# Interface substitutions in a minibinder against a Listeria Rrf2 family regulator

## The starting design

The starting design was a 75-residue minibinder that lay with its third helix against an Rrf2 family transcriptional regulator from Listeria.

Target sequence: MRLTRSLEQAVCIITLLSTQDSSAPLASDVISERLQVSSSYLKKIMRKLVVKEIIRSVSGNNGGFSLAKSPKKISLLEIVEAVESDLSSYPDTGLIKTVFGDIRKNVASKGERKVTETFQKADAAWKEVLKNHTVADLLLETLGQEELPFKNWNESRPELNF

Starting binder sequence: MSKKEIEKLQKRFERTIEKMKKALAKGDVESKGHEKEIKKLRKELKKVKDREAIWELNFLGQVLSYLLMEMKARQ

Residues belong to the binder unless labelled as the target's. Early in helix 3, R51, I54 and W55 met a largely hydrophobic patch near the target's C-terminus. In the middle, N58 and Q62 hydrogen-bonded to the backbone around target Q20, while F59 lay along target L67 to S70. Farther on, Y66 and M69 flanked target V58, and R42 reached from helix 2 to target S22. All structures and binding effects described here were computed, and however plausible, none was measured.

## The polar center and its flanks

Trial 1 combined N58I and Q62A. N58 had hydrogen-bonded to the backbone of target S18 and Q20, and Q62 to that of target L17 and Q20. The variant ranked far lower than the starting design, which served as the initial reference. It could not be placed reliably, probably because neither new side chain can form hydrogen bonds.

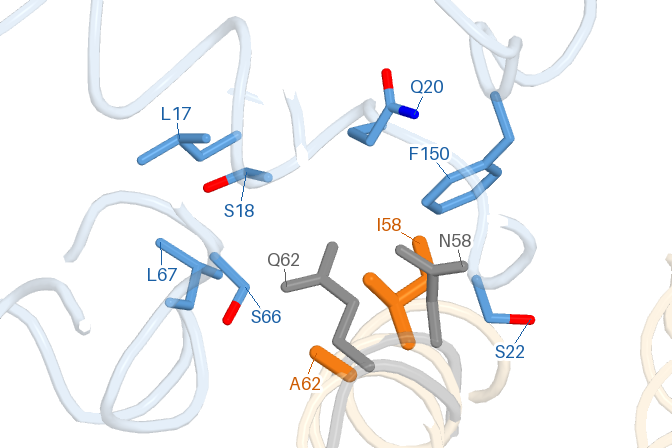
N58I and Q62A, overlaid on the reference pose near target L17, S18 and Q20, with old side chains gray, new ones orange and target residues blue. Each close-up shows one of several predicted models, with close polar atoms joined by dashes; the text follows the consensus of the predictions, so the two can differ.

Trial 2 made the substitution R42K at the arginine bonded to the backbone of target S22. It was predicted to weaken binding. Lysine kept that bond, so the local contacts did not explain the result, although N58 lost its bond to target S18.

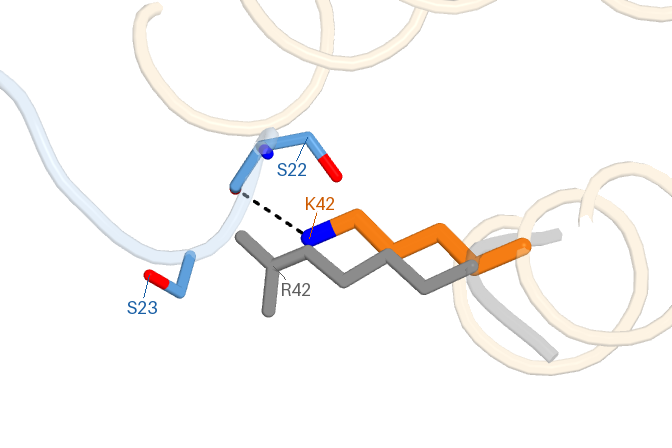
R42K beside target S22 and S23.

Trial 3 paired N58F, at the backbone-binding asparagine, with M69H, where methionine had touched target P25, V58 and N62. The pair ranked lower. F58 rested against target Q20, D21, S22 and F150 without hydrogen bonds, and H69 retained only target V58. Either loss could have contributed.

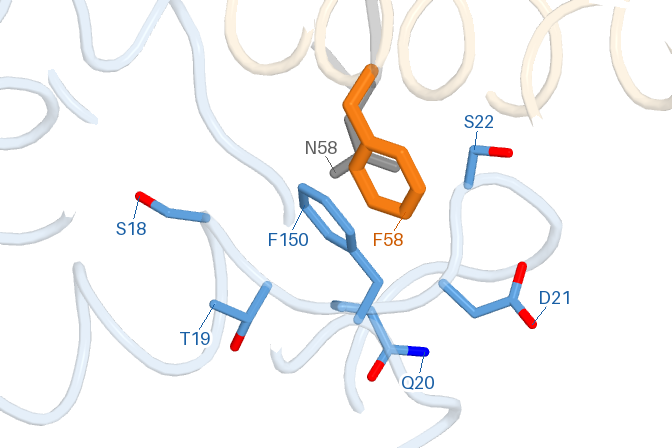
N58F among target Q20, D21, S22 and F150.

Trial 4 introduced W55S and F59M. W55 had contacted a broad patch including target L139, L143 and F150, and F59 had covered target L67 to S70. The variant was predicted to bind worse. Its position was uncertain, perhaps because removing both aromatic groups left too little nonpolar contact.

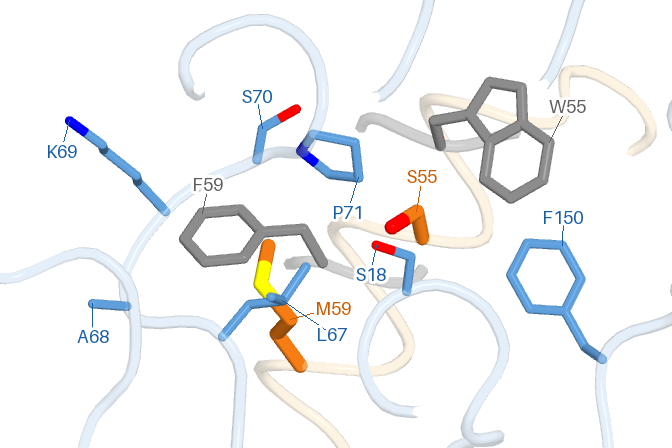
W55S and F59M with target S18, L67 to P71 and F150.

## The C-terminal patch and the interface rim

In trial 5, R51M and I54A replaced an arginine bonded to the backbone of target G144 and E146 and an isoleucine touching target L148 and F150. This design ranked higher and became the reference. M51 met target P149, A54 kept target F150, and N58 gained a bond to the backbone of target S22. Smaller nonpolar residues may have let the helix settle more favorably, though their separate effects were unresolved.

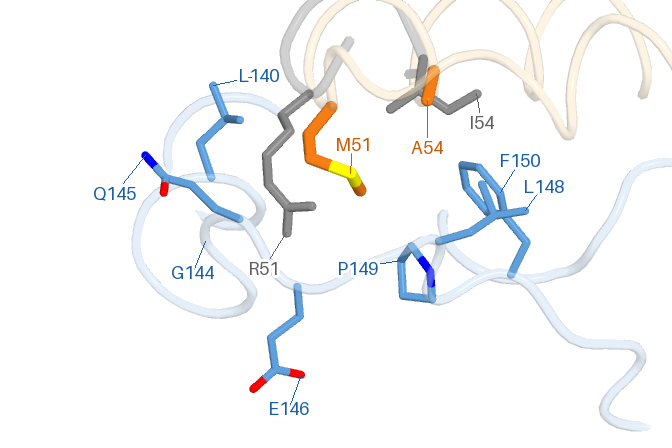
R51M and I54A near target G144, E146, L148, P149 and F150.

Trial 6 combined R42K, beside target S22 and S23, with E52R, at a glutamate touching target L140. The result was far inferior by the score, with no dependable binding geometry. R42K had already been unfavorable alone, and the charge reversal may have added repulsion from nearby target K72.

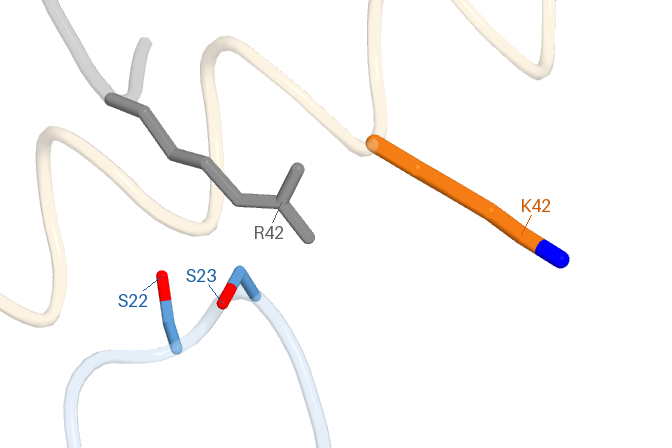
R42K, overlaid on the reference pose beside target S22 and S23.

Trial 7 tested E56L and M69G. E56 had hydrogen-bonded to target S70, and M69 had lain against target P25, V58 and N62. Together they were expected to hurt greatly, and the binder's placement became uncertain. Leucine cannot supply that bond, while glycine removes a packing side chain and may loosen the helix.

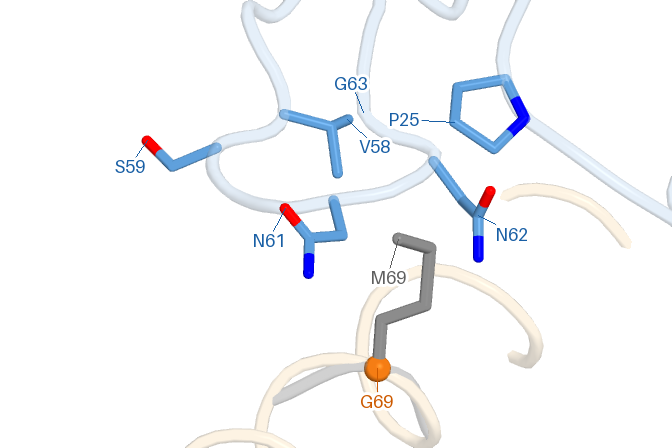
M69G, overlaid on the reference pose near target P25, V58 and N62.

Trial 8 placed R42P and A54P at residues contacting target S22 and F150, respectively. The variant ranked far lower and yielded no reliable complex. Proline lacks the backbone amide hydrogen that helices rely on, so it may have distorted both helices.

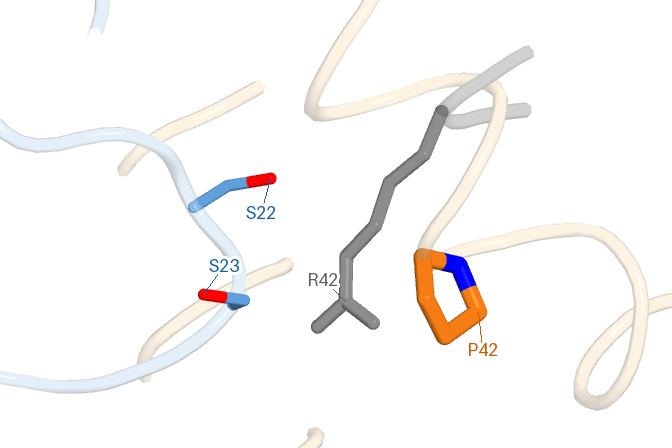
R42P, overlaid on the reference pose next to target S22 and S23.

## Contacts with the target backbone

Trial 9 applied N58G and Q62L. In the reference, N58 bonded to the backbone of target S18, Q20 and S22, and Q62 to that of target L17, Q20 and L67. Binding was predicted to be much worse. No trustworthy arrangement emerged, consistent with the loss of this network.

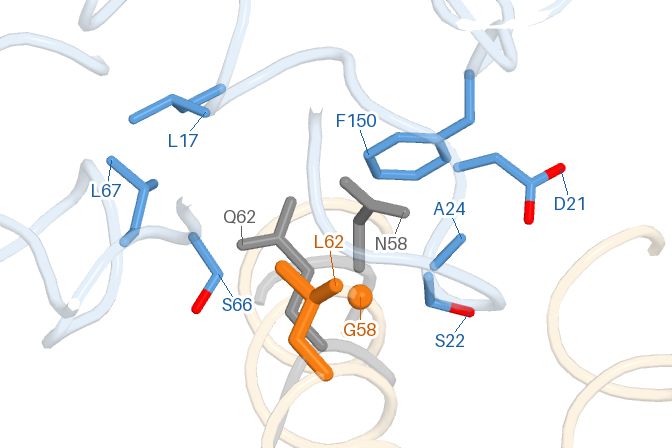
N58G and Q62L near target L17, S22, L67 and F150.

Trial 10 paired Q62L, in the same network, with K46L, at a helix 2 lysine that only grazed target L148. It ranked far lower. L46 made no lasting contact, L62 merely touched target S22, and N58 lost its bond to target S18. The missing glutamine bonds were the likelier cause, although Q62L was not tested alone.

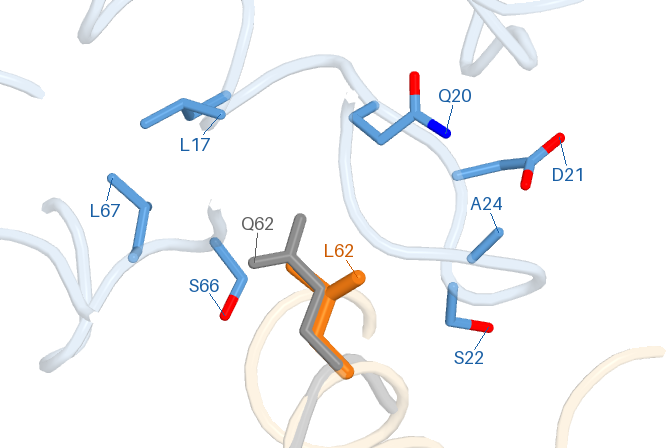
Q62L among target L17, Q20, S22 and L67.

Trial 11 made only N58S, shortening the residue that bonded to the target backbone and touched target F150. This was predicted to weaken binding sharply, and the binding mode was unresolved. Polarity alone was apparently insufficient, since serine has neither the reach nor the amide group of asparagine.

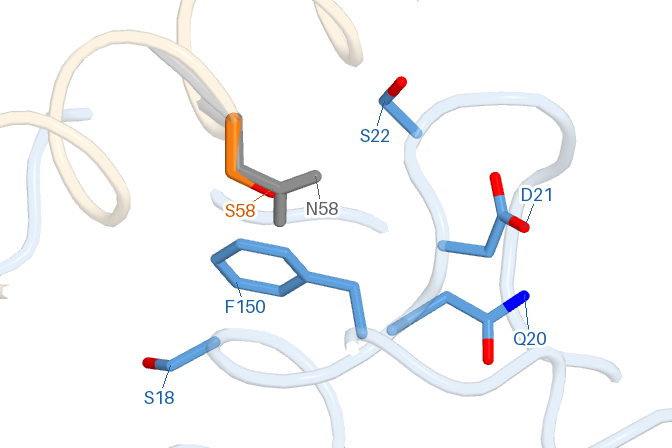
N58S beside target S18, Q20, S22 and F150.

Trial 12 joined N58L, at that same site, to F59Q, at the ring lying along target L67 to P71. The combination was far inferior by the score and could not be positioned with confidence. It put a nonpolar group at a hydrogen-bonding site and a polar one at a packing site, plausibly mismatching both.

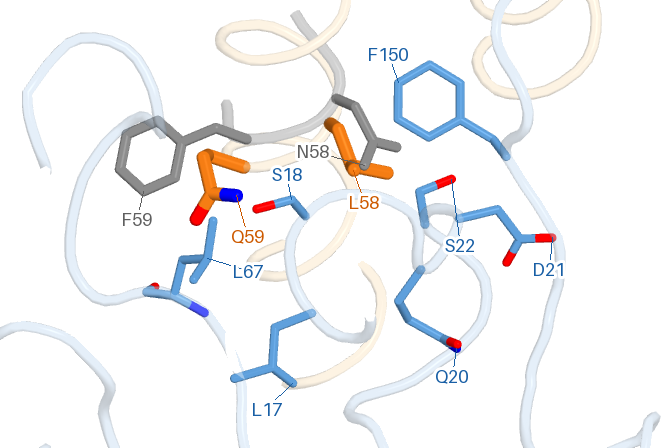
N58L and F59Q with target S18, Q20, S22, L67 and F150.

## The strand surface and adjoining loops

Trial 13 introduced F59W, facing target L67 to P71, and M69F, facing target P25, V58 and N62. The variant was predicted to bind worse. W59 added a bond to the backbone of target K69, but F69 kept only target V58, and Q62 lost its contacts with target S66 and L67. The bulkier rings may have disturbed the fit.

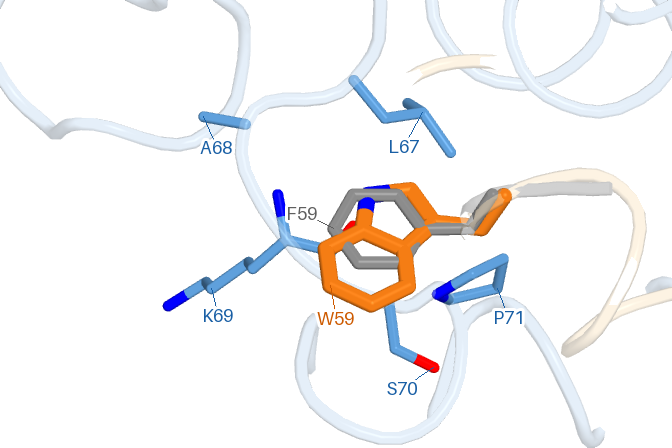
F59W along target L67 to P71.

In trial 14, S65N replaced a serine bonded to the backbone of target S22. The substitution was expected to help and was carried into the reference. N65 lay against target S23, while both it and R42 now lacked bonds to the backbone of target S22. The longer side chain may have fitted the loop better, but the contacts did not clearly explain the gain.

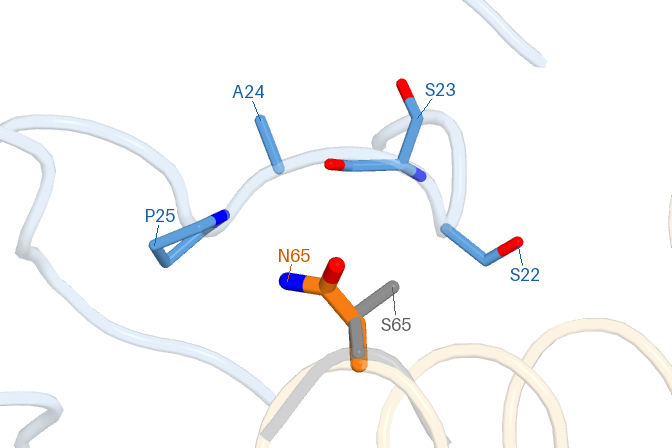
S65N beside target S22 to P25.

Trial 15 tested Y66L at the tyrosine resting on target R56 and V58. It ranked far lower. Leucine still reached both, but Q62 lost its contacts with target S66 and L67. A flat ring may suit the arginine surface better and help hold the neighboring turn in place.

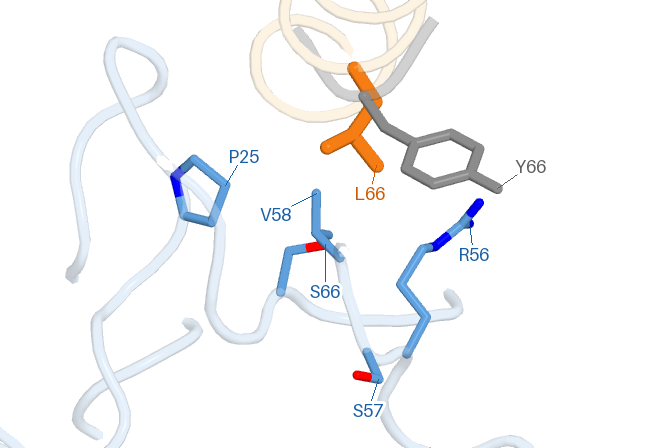
Y66L against target R56 and V58.

Trial 16 combined F59A, along target L67 to P71, with N65Y, next to target S23. The pair was predicted to weaken binding. Y65 spread across target S23, A24, P25 and V58, whereas A59 retained only target P71. Losing the phenyl ring probably outweighed the added contacts.

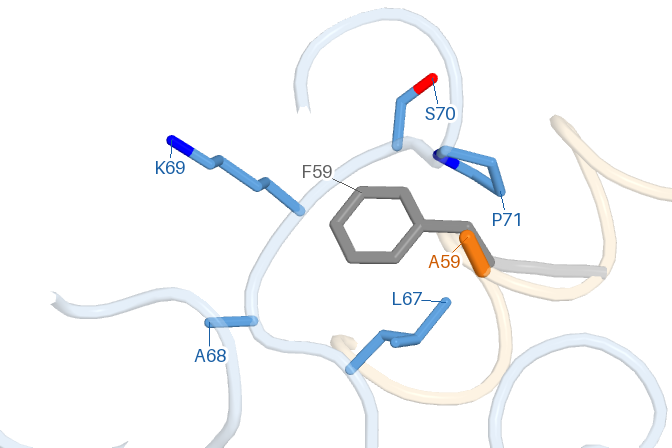
F59A opposite target L67 to P71.

## The hydrophobic surfaces around target F150 and P71

Trial 17 made K49G, at a loop residue without stable target contact, and W55L, at the tryptophan touching target T19, L139, L143, P149 and F150. The design was superior by the score and became the reference. L55 contacted target A136, L139 and F150, and G49 brushed target Q145. M51 gained target L140, and A54 gained target L148. A compact hydrophobic residue, a more flexible loop, or both may have improved the seating.

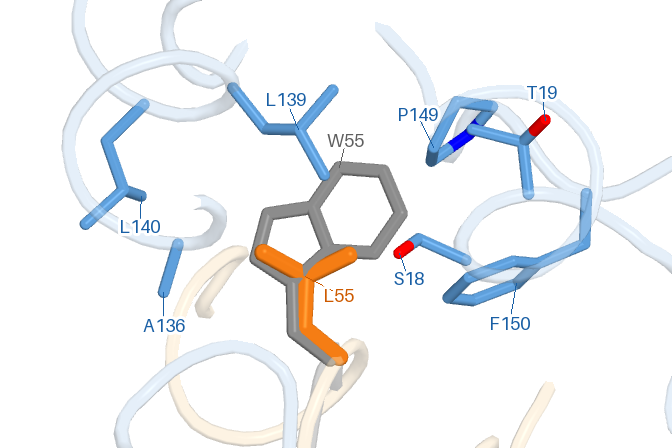
W55L among target A136, L139, L140 and F150.

In trial 18, F59Y added a hydroxyl to the ring covering target L67 to P71. The ranking was essentially unchanged, and F59 was retained. Tyrosine preserved the packing and bonded to the backbone of target A68, a gain perhaps offset by the cost of removing water from the hydroxyl.

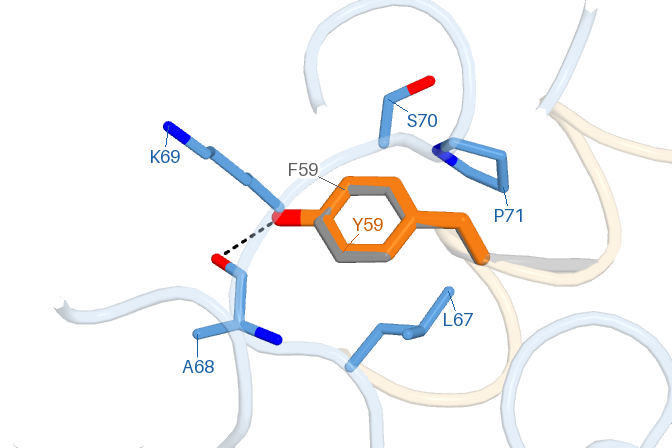
F59Y alongside target L67 to P71.

Trial 19 paired L45M, at a helix 2 leucine touching target F150, with A54I, at the alanine against target L148 and F150. The variant ranked lower. M45 left target F150 and only skimmed target S22, while I54 lost target L148 and M51 lost target P149. Either the departure of leucine or crowding by isoleucine could have been responsible.

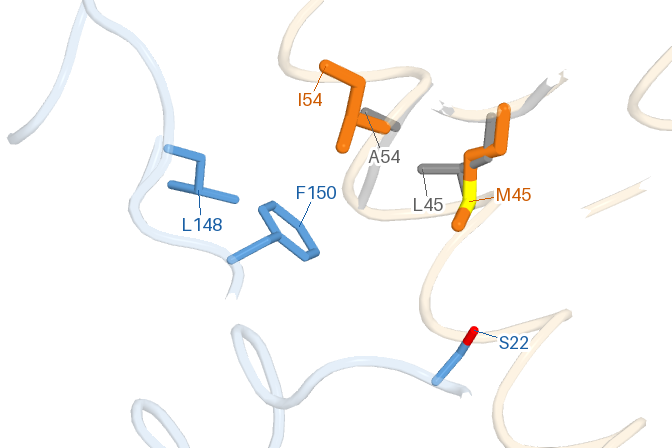
L45M and A54I near target S22, L148 and F150.

## The final interface

The best design came from trial 17. It carried K49G, R51M, I54A, W55L and S65N, ranked far higher than the start, and had a confidently predicted interface.

Final binder sequence: MSKKEIEKLQKRFERTIEKMKKALAKGDVESKGHEKEIKKLRKELKKVGDMEAALELNFLGQVLNYLLMEMKARQ

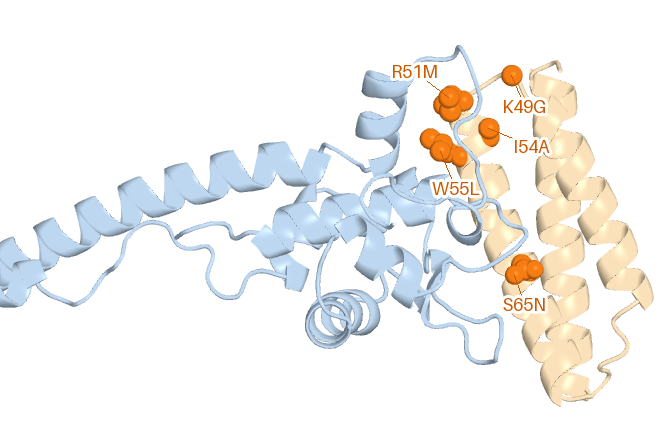
The final complex, with the target pale blue, the binder pale orange and side chains that differ from the start shown as orange spheres.

The predictions favored a helix presenting amide side chains, N58 and Q62, to the target backbone. Every variant that replaced either ranked lower, though only position 58 was tested alone. Around this center they favored aromatic packing, with phenylalanine or tyrosine at binder position 59 and tyrosine over leucine at 66. Asparagine was preferred to serine at 65, and arginine to lysine at 42. E52, E56 and M69 also appeared worth keeping, on the evidence of paired substitutions only.

At the patch around target F150, the predictions favored nonpolar residues of modest size: L45, M51, A54 and L55, with glycine in the connecting loop. These preferences also came from pairs. Designs with proline or glycine at helical contact sites, no ring at binder position 59, or a ring at 69 were disfavored. An added hydrogen bond or a wider contact did not by itself ensure better predicted binding.